Engineer: A phenylalanine sits on a loop in the middle of this site, on a bacterial DUF7508 domain-containing protein. The binder is a nanobody, and numbering runs sequentially along each chain, with no antibody scheme.

The target sequence is: MQLRLTRPWRDLNEAEVSRLPGQLGVYELADEDGQVIYVGYAGGKSLFGLRSAVQGHIGSTRAARFRYEVNSQYMSRYHELLMLHARDDGDIPELNRATHSRRPSPVG

The starting nanobody is: DVQLVESGGGSVQAGGSLRLSCAASGRTSSIVIMAWFRQAPGKEREFVVAILRLTGYTSYADSVKGRFTISVDNAKDTVYLQMNSLKPEDTAVYYCAAEGPGFGGFGDFDYWGLGTQVTVSS

Co-folded model of the target and the binder:
Amino acid sequence: MQLRLTRPWRDLNEAEVSRLPGQLGVYELADEDGQVIYVGYAGGKSLFGLRSAVQGHIGSTRAARFRYEVNSQYMSRYHELLMLHARDDGDIPELNRATHSRRPSPVG
Amino acid sequence: DVQLVESGGGSVQAGGSLRLSCAASGRTSSIVIMAWFRQAPGKEREFVVAILRLTGYTSYADSVKGRFTISVDNAKDTVYLQMNSLKPEDTAVYYCAAEGPGFGGFGDFDYWGLGTQVTVSS
């Protein structure tokens, strides 16, 4: 059985982000309504791990909250989370769809 | 977009100090990480130090720990590199770099300055 993230949601602001560990892992962003809009990761090339990965979203148009999981197997976990969202919601989160460089449909 | 301009380079005797500056302009609100790299002649560019602008967390290369200190003035969009106890091995062109949101990580810096020369004589 695949599991969602279990840590509490936190407001996406400087104070909460400053408490993030500088480790590798995965994270989710949610809008004001609690809808998960993005799944991301902090990979092996990350200088500051989850701190920099999540901080980069402060001030974004839609993201209001984040939660995270420290995980050295971040790519496997990232794909697992995308699959869970696809199963539960019918597609991967909105901003993940935008960032996967999707080609235009042949039929509009 | 974002432009980075380094200054403060020069020549100094071993054991001396220099302070480098890197001023960012343009869409600077998108900058998450600011960093210094250096490249000596015939060598690959190497990481020196980075700072996470909003929270102030730093990461230093082992070769400079205890001698170099990075700081940021977010009101001026400027980072500084205080270099103390300089060694001939610190001789290099020093580059300022910046990384925006999204695809974070070492080696994926989006913006680079033109560099400033630091020469340390024995």

How do the two meet?

Analyst: That phenylalanine is target F48, and binder I33, A50, L52, Y57 and S59 gather around it. Binder F47 and F109 meet the neighboring target L47, while CDR2 also reaches helical target residues E14, S18, R51, S52 and Q55. Every structure and binding outcome here is a prediction, with no affinity measurement behind it. Each variant is compared with the parent sequence, the best design up to that point.

Engineer: What happens with I51T, L52F and S59P together in CDR2?

Analyst: Computed binding goes down sharply, and no reliable complex emerges. In the parent sequence, L52 lies against target F48, R51, S52 and Q55, S59 meets target F48, and I51 only grazes it. A bulkier ring could crowd this patch, proline could distort the backbone, and threonine could weaken local packing, but the three effects cannot be separated.

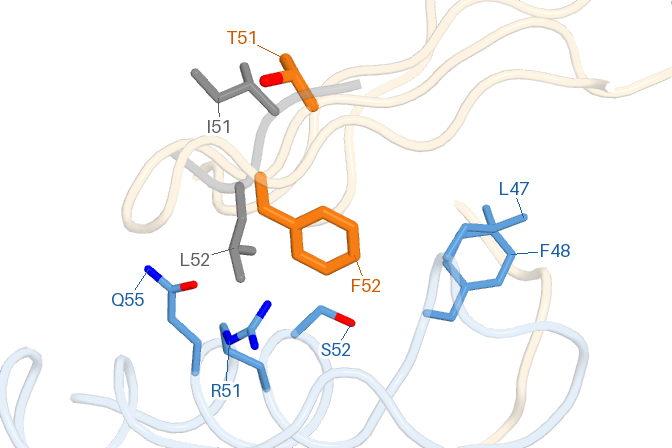
L52F and I51T near target F48, R51, S52 and Q55, with old side chains gray, new ones orange and target residues blue. Only one of the repeated predictions is pictured each time, with dashes for its possible hydrogen bonds; the text follows the consensus of the predictions, so the two can differ.

Engineer: And Y57R, also in CDR2?

Analyst: It is a far poorer predicted binder, with no dependable placement on the target. Y57 rests against target F48 and R51 and hydrogen-bonds to the backbone of target S18. Arginine removes the ring and would put a positive charge beside target R51, which probably makes it a poor match.

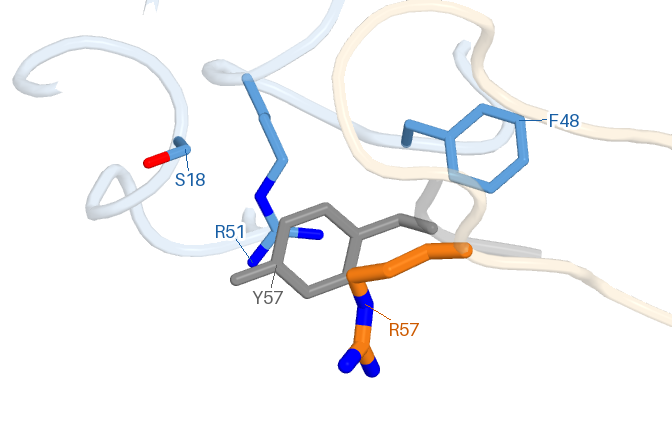
Y57R beside target S18, F48 and R51.

Engineer: What about T55L and Y57F in CDR2, with P101F in CDR3?

Analyst: This variant is predicted to bind better and becomes the parent sequence. Where T55 meets only target S18, L55 spreads across target E14, V17, S18 and Q55, and its backbone hydrogen-bonds to that glutamine. F57 gives up the tyrosine's hydrogen bond but stays against target F48 and R51. F101 keeps the proline's contact with target G56 and adds target H57. Broader nonpolar contact plausibly helps, though this comparison credits no single edit.

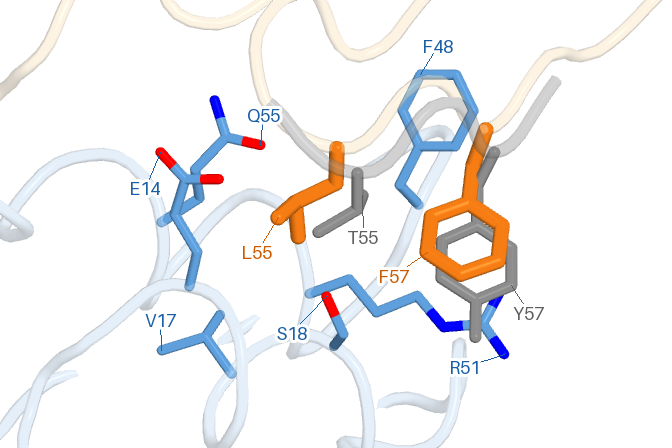
T55L and Y57F among target E14, V17, S18, F48, R51 and Q55.

Engineer: How does F103Y in CDR3 fare?

Analyst: It is predicted to be tolerated, with no real gain, so the parent sequence stays. F103 touches target Y38, H57 and T99, whereas the tyrosine keeps only T99. This ring seems able to shift at little cost.

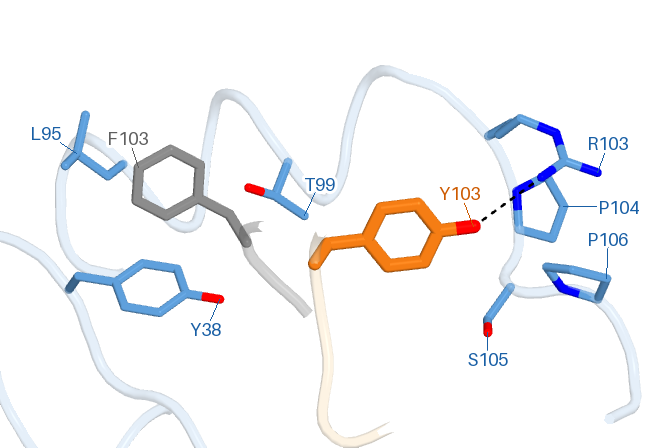
F103Y with target Y38, L95 and T99.

Engineer: What does L55N do in CDR2?

Analyst: Predicted affinity is much lower, and the model cannot settle on a bound arrangement. L55 covers target E14, V17, S18 and Q55. Asparagine is similar in size but polar, so it is probably ill suited to covering the valine and the carbon portions of its neighbors.

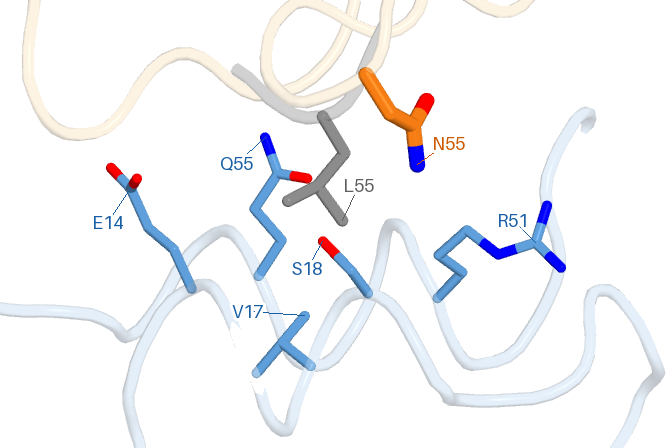
L55N near target E14, V17, S18, R51 and Q55.

Engineer: Suppose I33V in CDR1 is combined with F103Y and G107S in CDR3?

Analyst: Computed binding goes up, and all three edits carry forward. The shorter V33 keeps target F48 but lets go of target S52. Y103 holds target Y38 and H57 without T99. G107 brushes target K45, while S107 has no consistent partner here. These contacts do not explain the gain. Since F103Y alone is neutral, the other edits or the combination presumably matter.

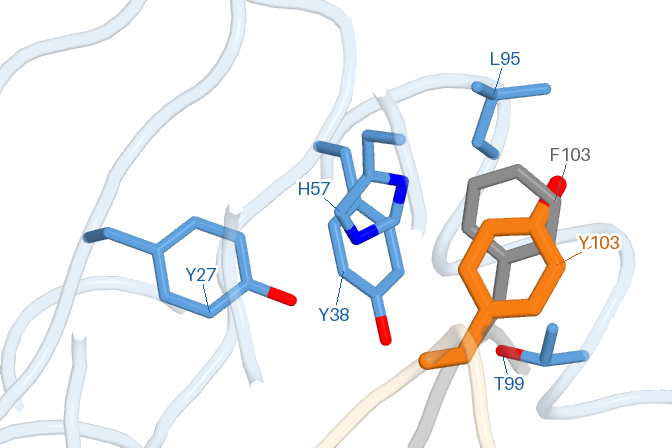
F103Y with target Y27, Y38, H57, L95 and T99.

Engineer: How about L54F in CDR2, with Y103W and G105A in CDR3?

Analyst: The combination is predicted to bind worse and is dropped. W103 adds target T61, L95 and T99 to the tyrosine's contacts, and A105 settles against target Y41, which glycine only skims. But F54 keeps just target Q55, losing the leucine's contacts with target E14 and I58, and the backbone hydrogen bond from binder L55 disappears. The CDR2 losses may outweigh the CDR3 gains, though no edit is isolated.

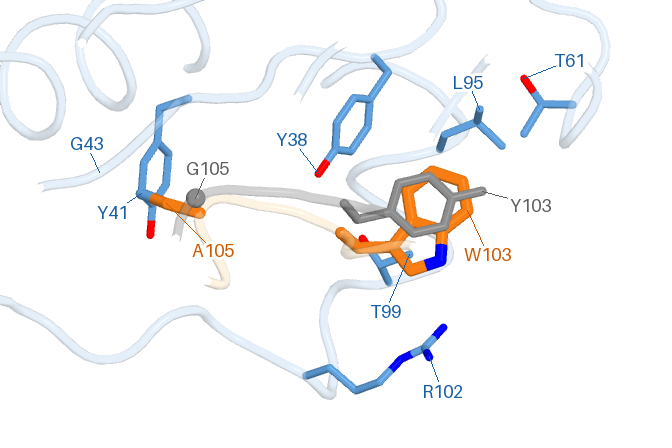
Y103W and G105A near target Y38, Y41, T61, L95 and T99.

Engineer: And G105D by itself?

Analyst: Predicted affinity is essentially unchanged, and the parent sequence stands. G105 lies at the fringe of target Y41 and A42, and aspartate finds no lasting contact. Its charge probably stays in solvent.

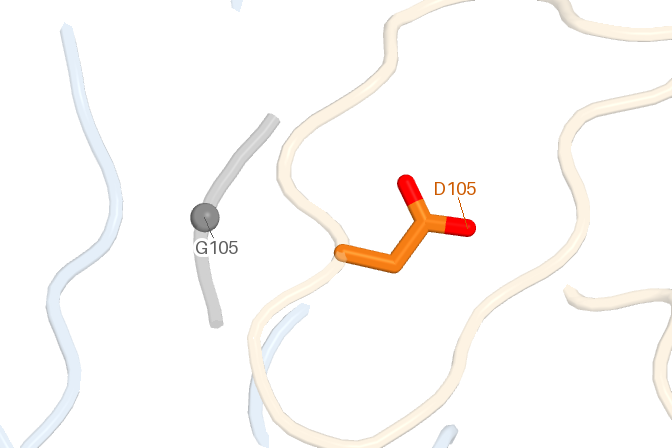
G105D, with the old binder laid onto the new pose and no target residue near enough to draw.

Engineer: What comes of T58A in CDR2?

Analyst: It is predicted to be damaging, so threonine stays. Both residues only graze target F48, leaving the loss unexplained by contacts. Threonine suits extended backbones and might help support its neighbors, binder F57 and S59.

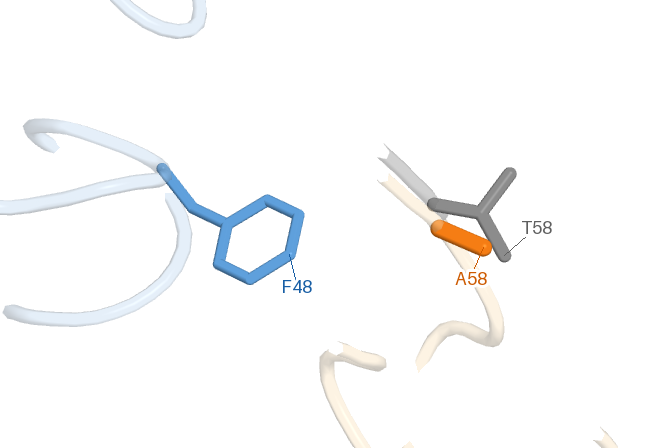
T58A near target F48.

Engineer: What about A50V, at the start of CDR2?

Analyst: The variant is predicted to bind far worse, and no trustworthy complex forms. A50 sits directly against target F48. Valine is also nonpolar, but its two extra methyl groups probably take up room that the target's ring needs.

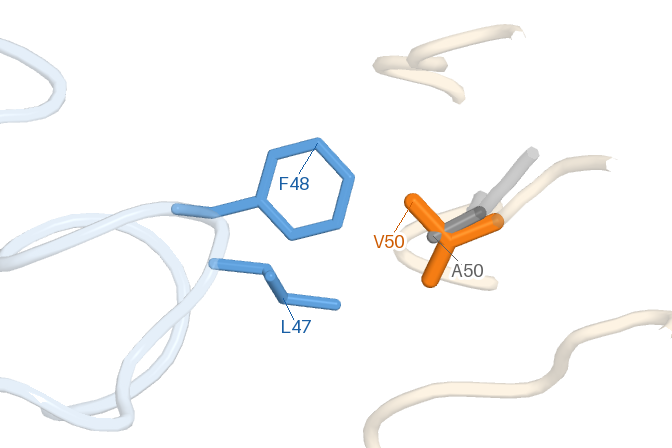
A50V beside target L47 and F48.

Engineer: What if L55T restores the starting residue there?

Analyst: Computed binding goes down, so leucine remains. In this parent sequence, L55 lies against target E14, V17 and Q55. Threonine meets target S18 instead, keeps the backbone hydrogen bond to target Q55 and adds another to the same residue. As with asparagine, a polar group seems a poor substitute for leucine's nonpolar reach, even when it makes a hydrogen bond.

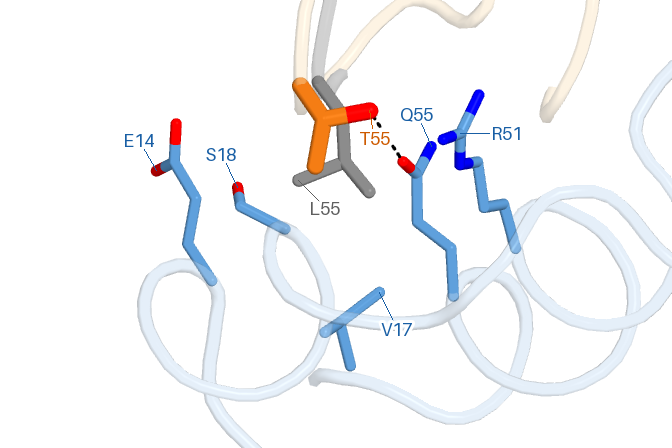
L55T among target E14, V17, S18, R51 and Q55.

Engineer: How does F57A fare in CDR2?

Analyst: Predicted affinity falls steeply, and the binder has no convincing position on the target. F57 spans target S18, F48 and R51. A methyl group is unlikely to replace a ring that can lie against both an aromatic side chain and an arginine.

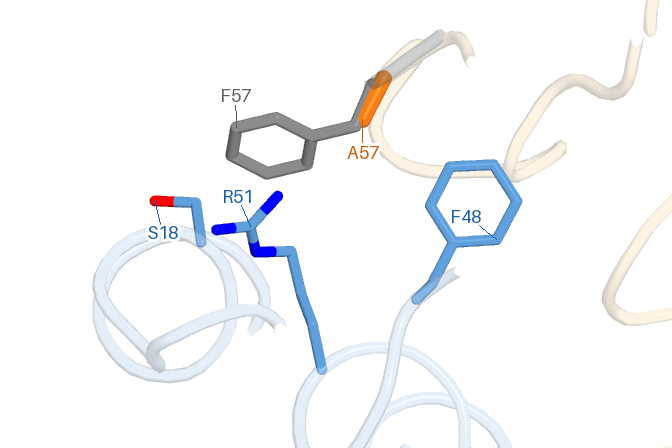
F57A with target S18, F48 and R51.

Engineer: And L54S, in the same loop?

Analyst: That makes a poorer predicted binder, and it is not kept. L54 contacts target E14, Q55 and I58, while serine only skims the first two. Binder L52 also loses its contact with target Q55, and binder L55 its backbone hydrogen bond to it. A new backbone hydrogen bond from binder Y103 to target T99 does not make up the difference. Leucine appears to seat this stretch of CDR2, which also fits the variant containing L54F.

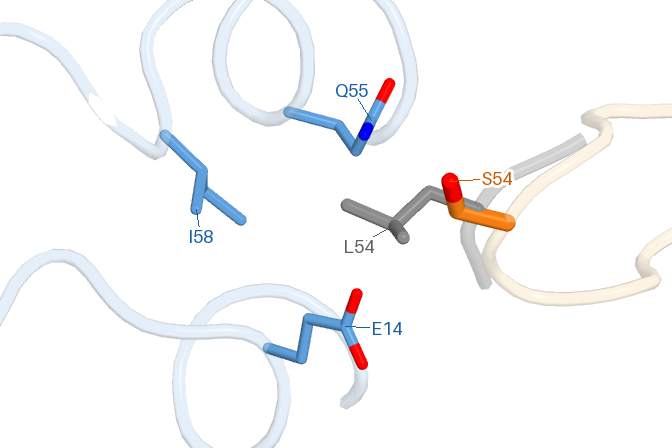
L54S near target E14, Q55 and I58.

Engineer: What do G102L, G104A and F106M do together in CDR3?

Analyst: Computed binding holds about level, so the parent sequence is retained. Neither residue at binder position 102 has a steady partner. A104 loses the glycine's backbone hydrogen bond to target Y38 and only brushes target Y38 and Y41. M106 gives up the phenylalanine's faint contacts with target Y41, G43 and S46. This part of the loop seems forgiving, although opposing effects could cancel.

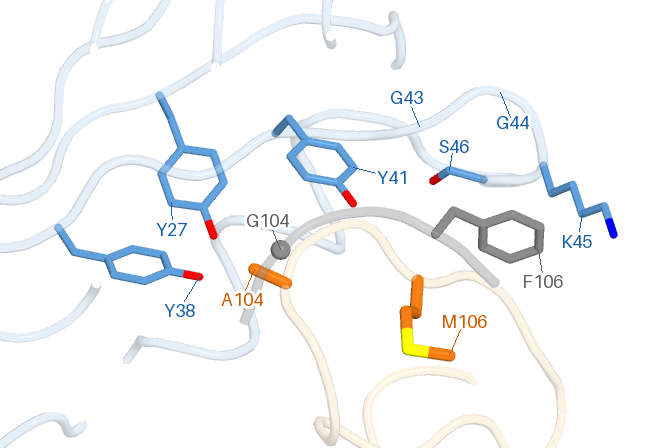
G104A and F106M near target Y38, Y41, G43 and S46.

Engineer: What about G102R alone?

Analyst: It is predicted to be advantageous and joins the parent sequence. Neither glycine nor arginine makes a persistent target contact here, so contacts offer no explanation. An effect on loop shape or overall charge is possible, but that is conjecture.

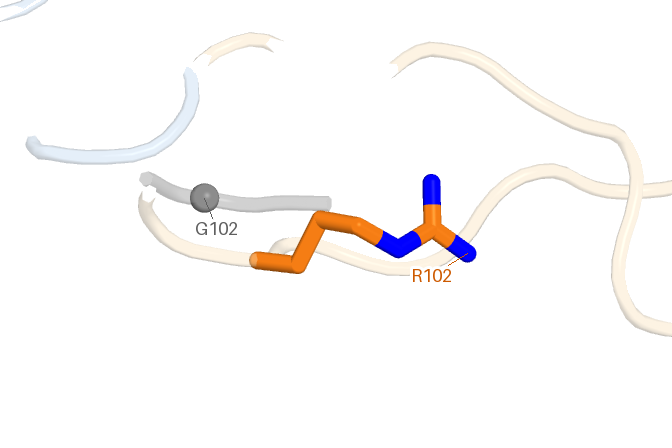
G102R, with no target residue close enough to show.

Engineer: What happens with F57G in CDR2?

Analyst: Predicted affinity is lower, and phenylalanine stays. The ring's contacts with target S18, F48 and R51 shrink to a faint touch on F48. Binder L55 picks up target S18 and R51, perhaps compensating in part. The predicted loss is milder than with alanine, though the parent sequence differs, and both results point to a need for the ring.

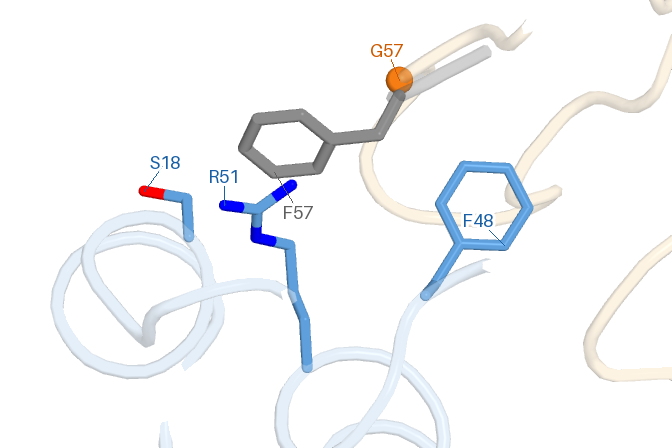
F57G beside target S18, F48 and R51.

Engineer: And F57G together with T58A and the CDR3 edit F106G?

Analyst: This variant is predicted to bind worse and is set aside. G57 again loses the ring's contacts, while binder L55 gains target R51. Binder position 58 still grazes target F48, and position 106 target Y41. F57G and T58A each lower computed binding alone, so they probably account for the result, and the effect of F106G is unresolved.

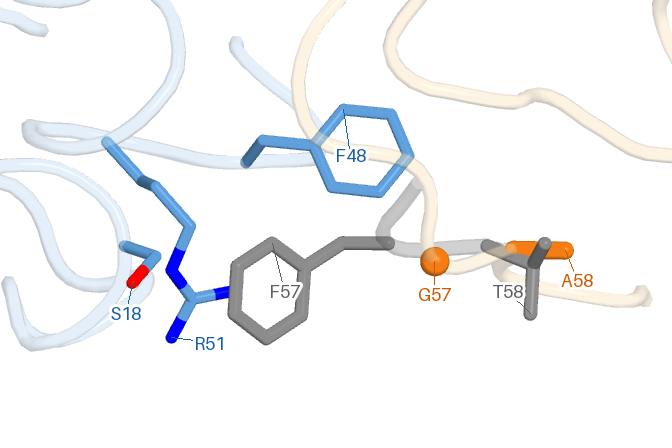
F57G and T58A with target S18, F48 and R51.

Engineer: How does S30R in CDR1 fare?

Analyst: It is predicted to be tolerated without benefit, so serine is kept. Neither residue engages the target consistently, and a new contact between binder Y103 and target L95 brings no evident gain. Adding an arginine away from the interface is thus no general recipe.

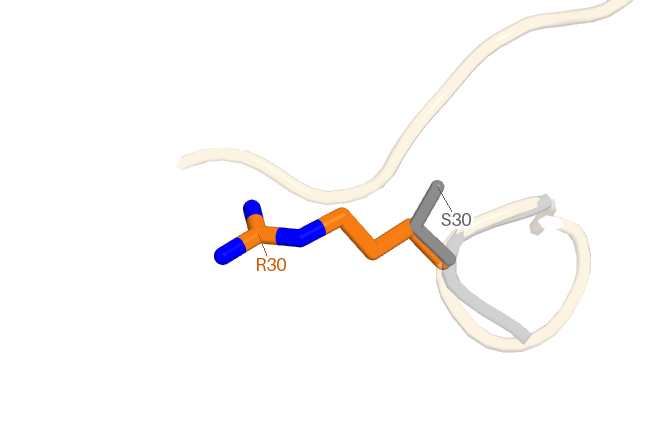
S30R, with no target residue within drawing range.

Engineer: Which design comes out best overall?

Analyst: The one carrying I33V, T55L, Y57F, P101F, G102R, F103Y and G107S. It is predicted to bind far better than the starting nanobody, although confidence in its modelled interface is only moderate.

Its sequence is: DVQLVESGGGSVQAGGSLRLSCAASGRTSSIVVMAWFRQAPGKEREFVVAILRLLGFTSYADSVKGRFTISVDNAKDTVYLQMNSLKPEDTAVYYCAAEGFRYGGFSDFDYWGLGTQVTVSS

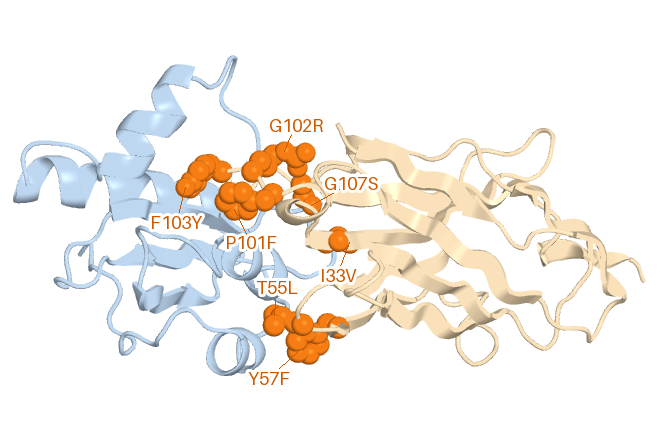
The whole final complex, with the target pale blue, the binder pale orange and side chains that differ from the start as orange spheres.

Engineer: So what does this target want from a binder?

Analyst: The predictions favor a snug, mostly nonpolar surface around target F48, formed by binder V33, A50, L52, F57 and S59, with binder F47 and F109 against target L47. Binder position 50 should stay small, and position 57 should carry an aromatic ring across target F48 and R51. Leucines are favored at binder positions 54 and 55, covering target E14, V17, Q55 and I58, and threonine at position 58.

In CDR3, the favored design lays F101 and Y103 against target H57 and nearby residues. Binder G104 hydrogen-bonds through its backbone to target Y38 and Y41, and S107 meets target K45 and S46 in this final model, but that stretch appears more adaptable than CDR2. Binder R102 is favored for reasons the contacts do not reveal.

The predictions argue against extra bulk at binder position 50, small polar replacements for the leucines at 54 and 55, and arginine or a tiny residue at 57. They also caution against trading CDR2's nonpolar fit for an extra hydrogen bond or more contact elsewhere.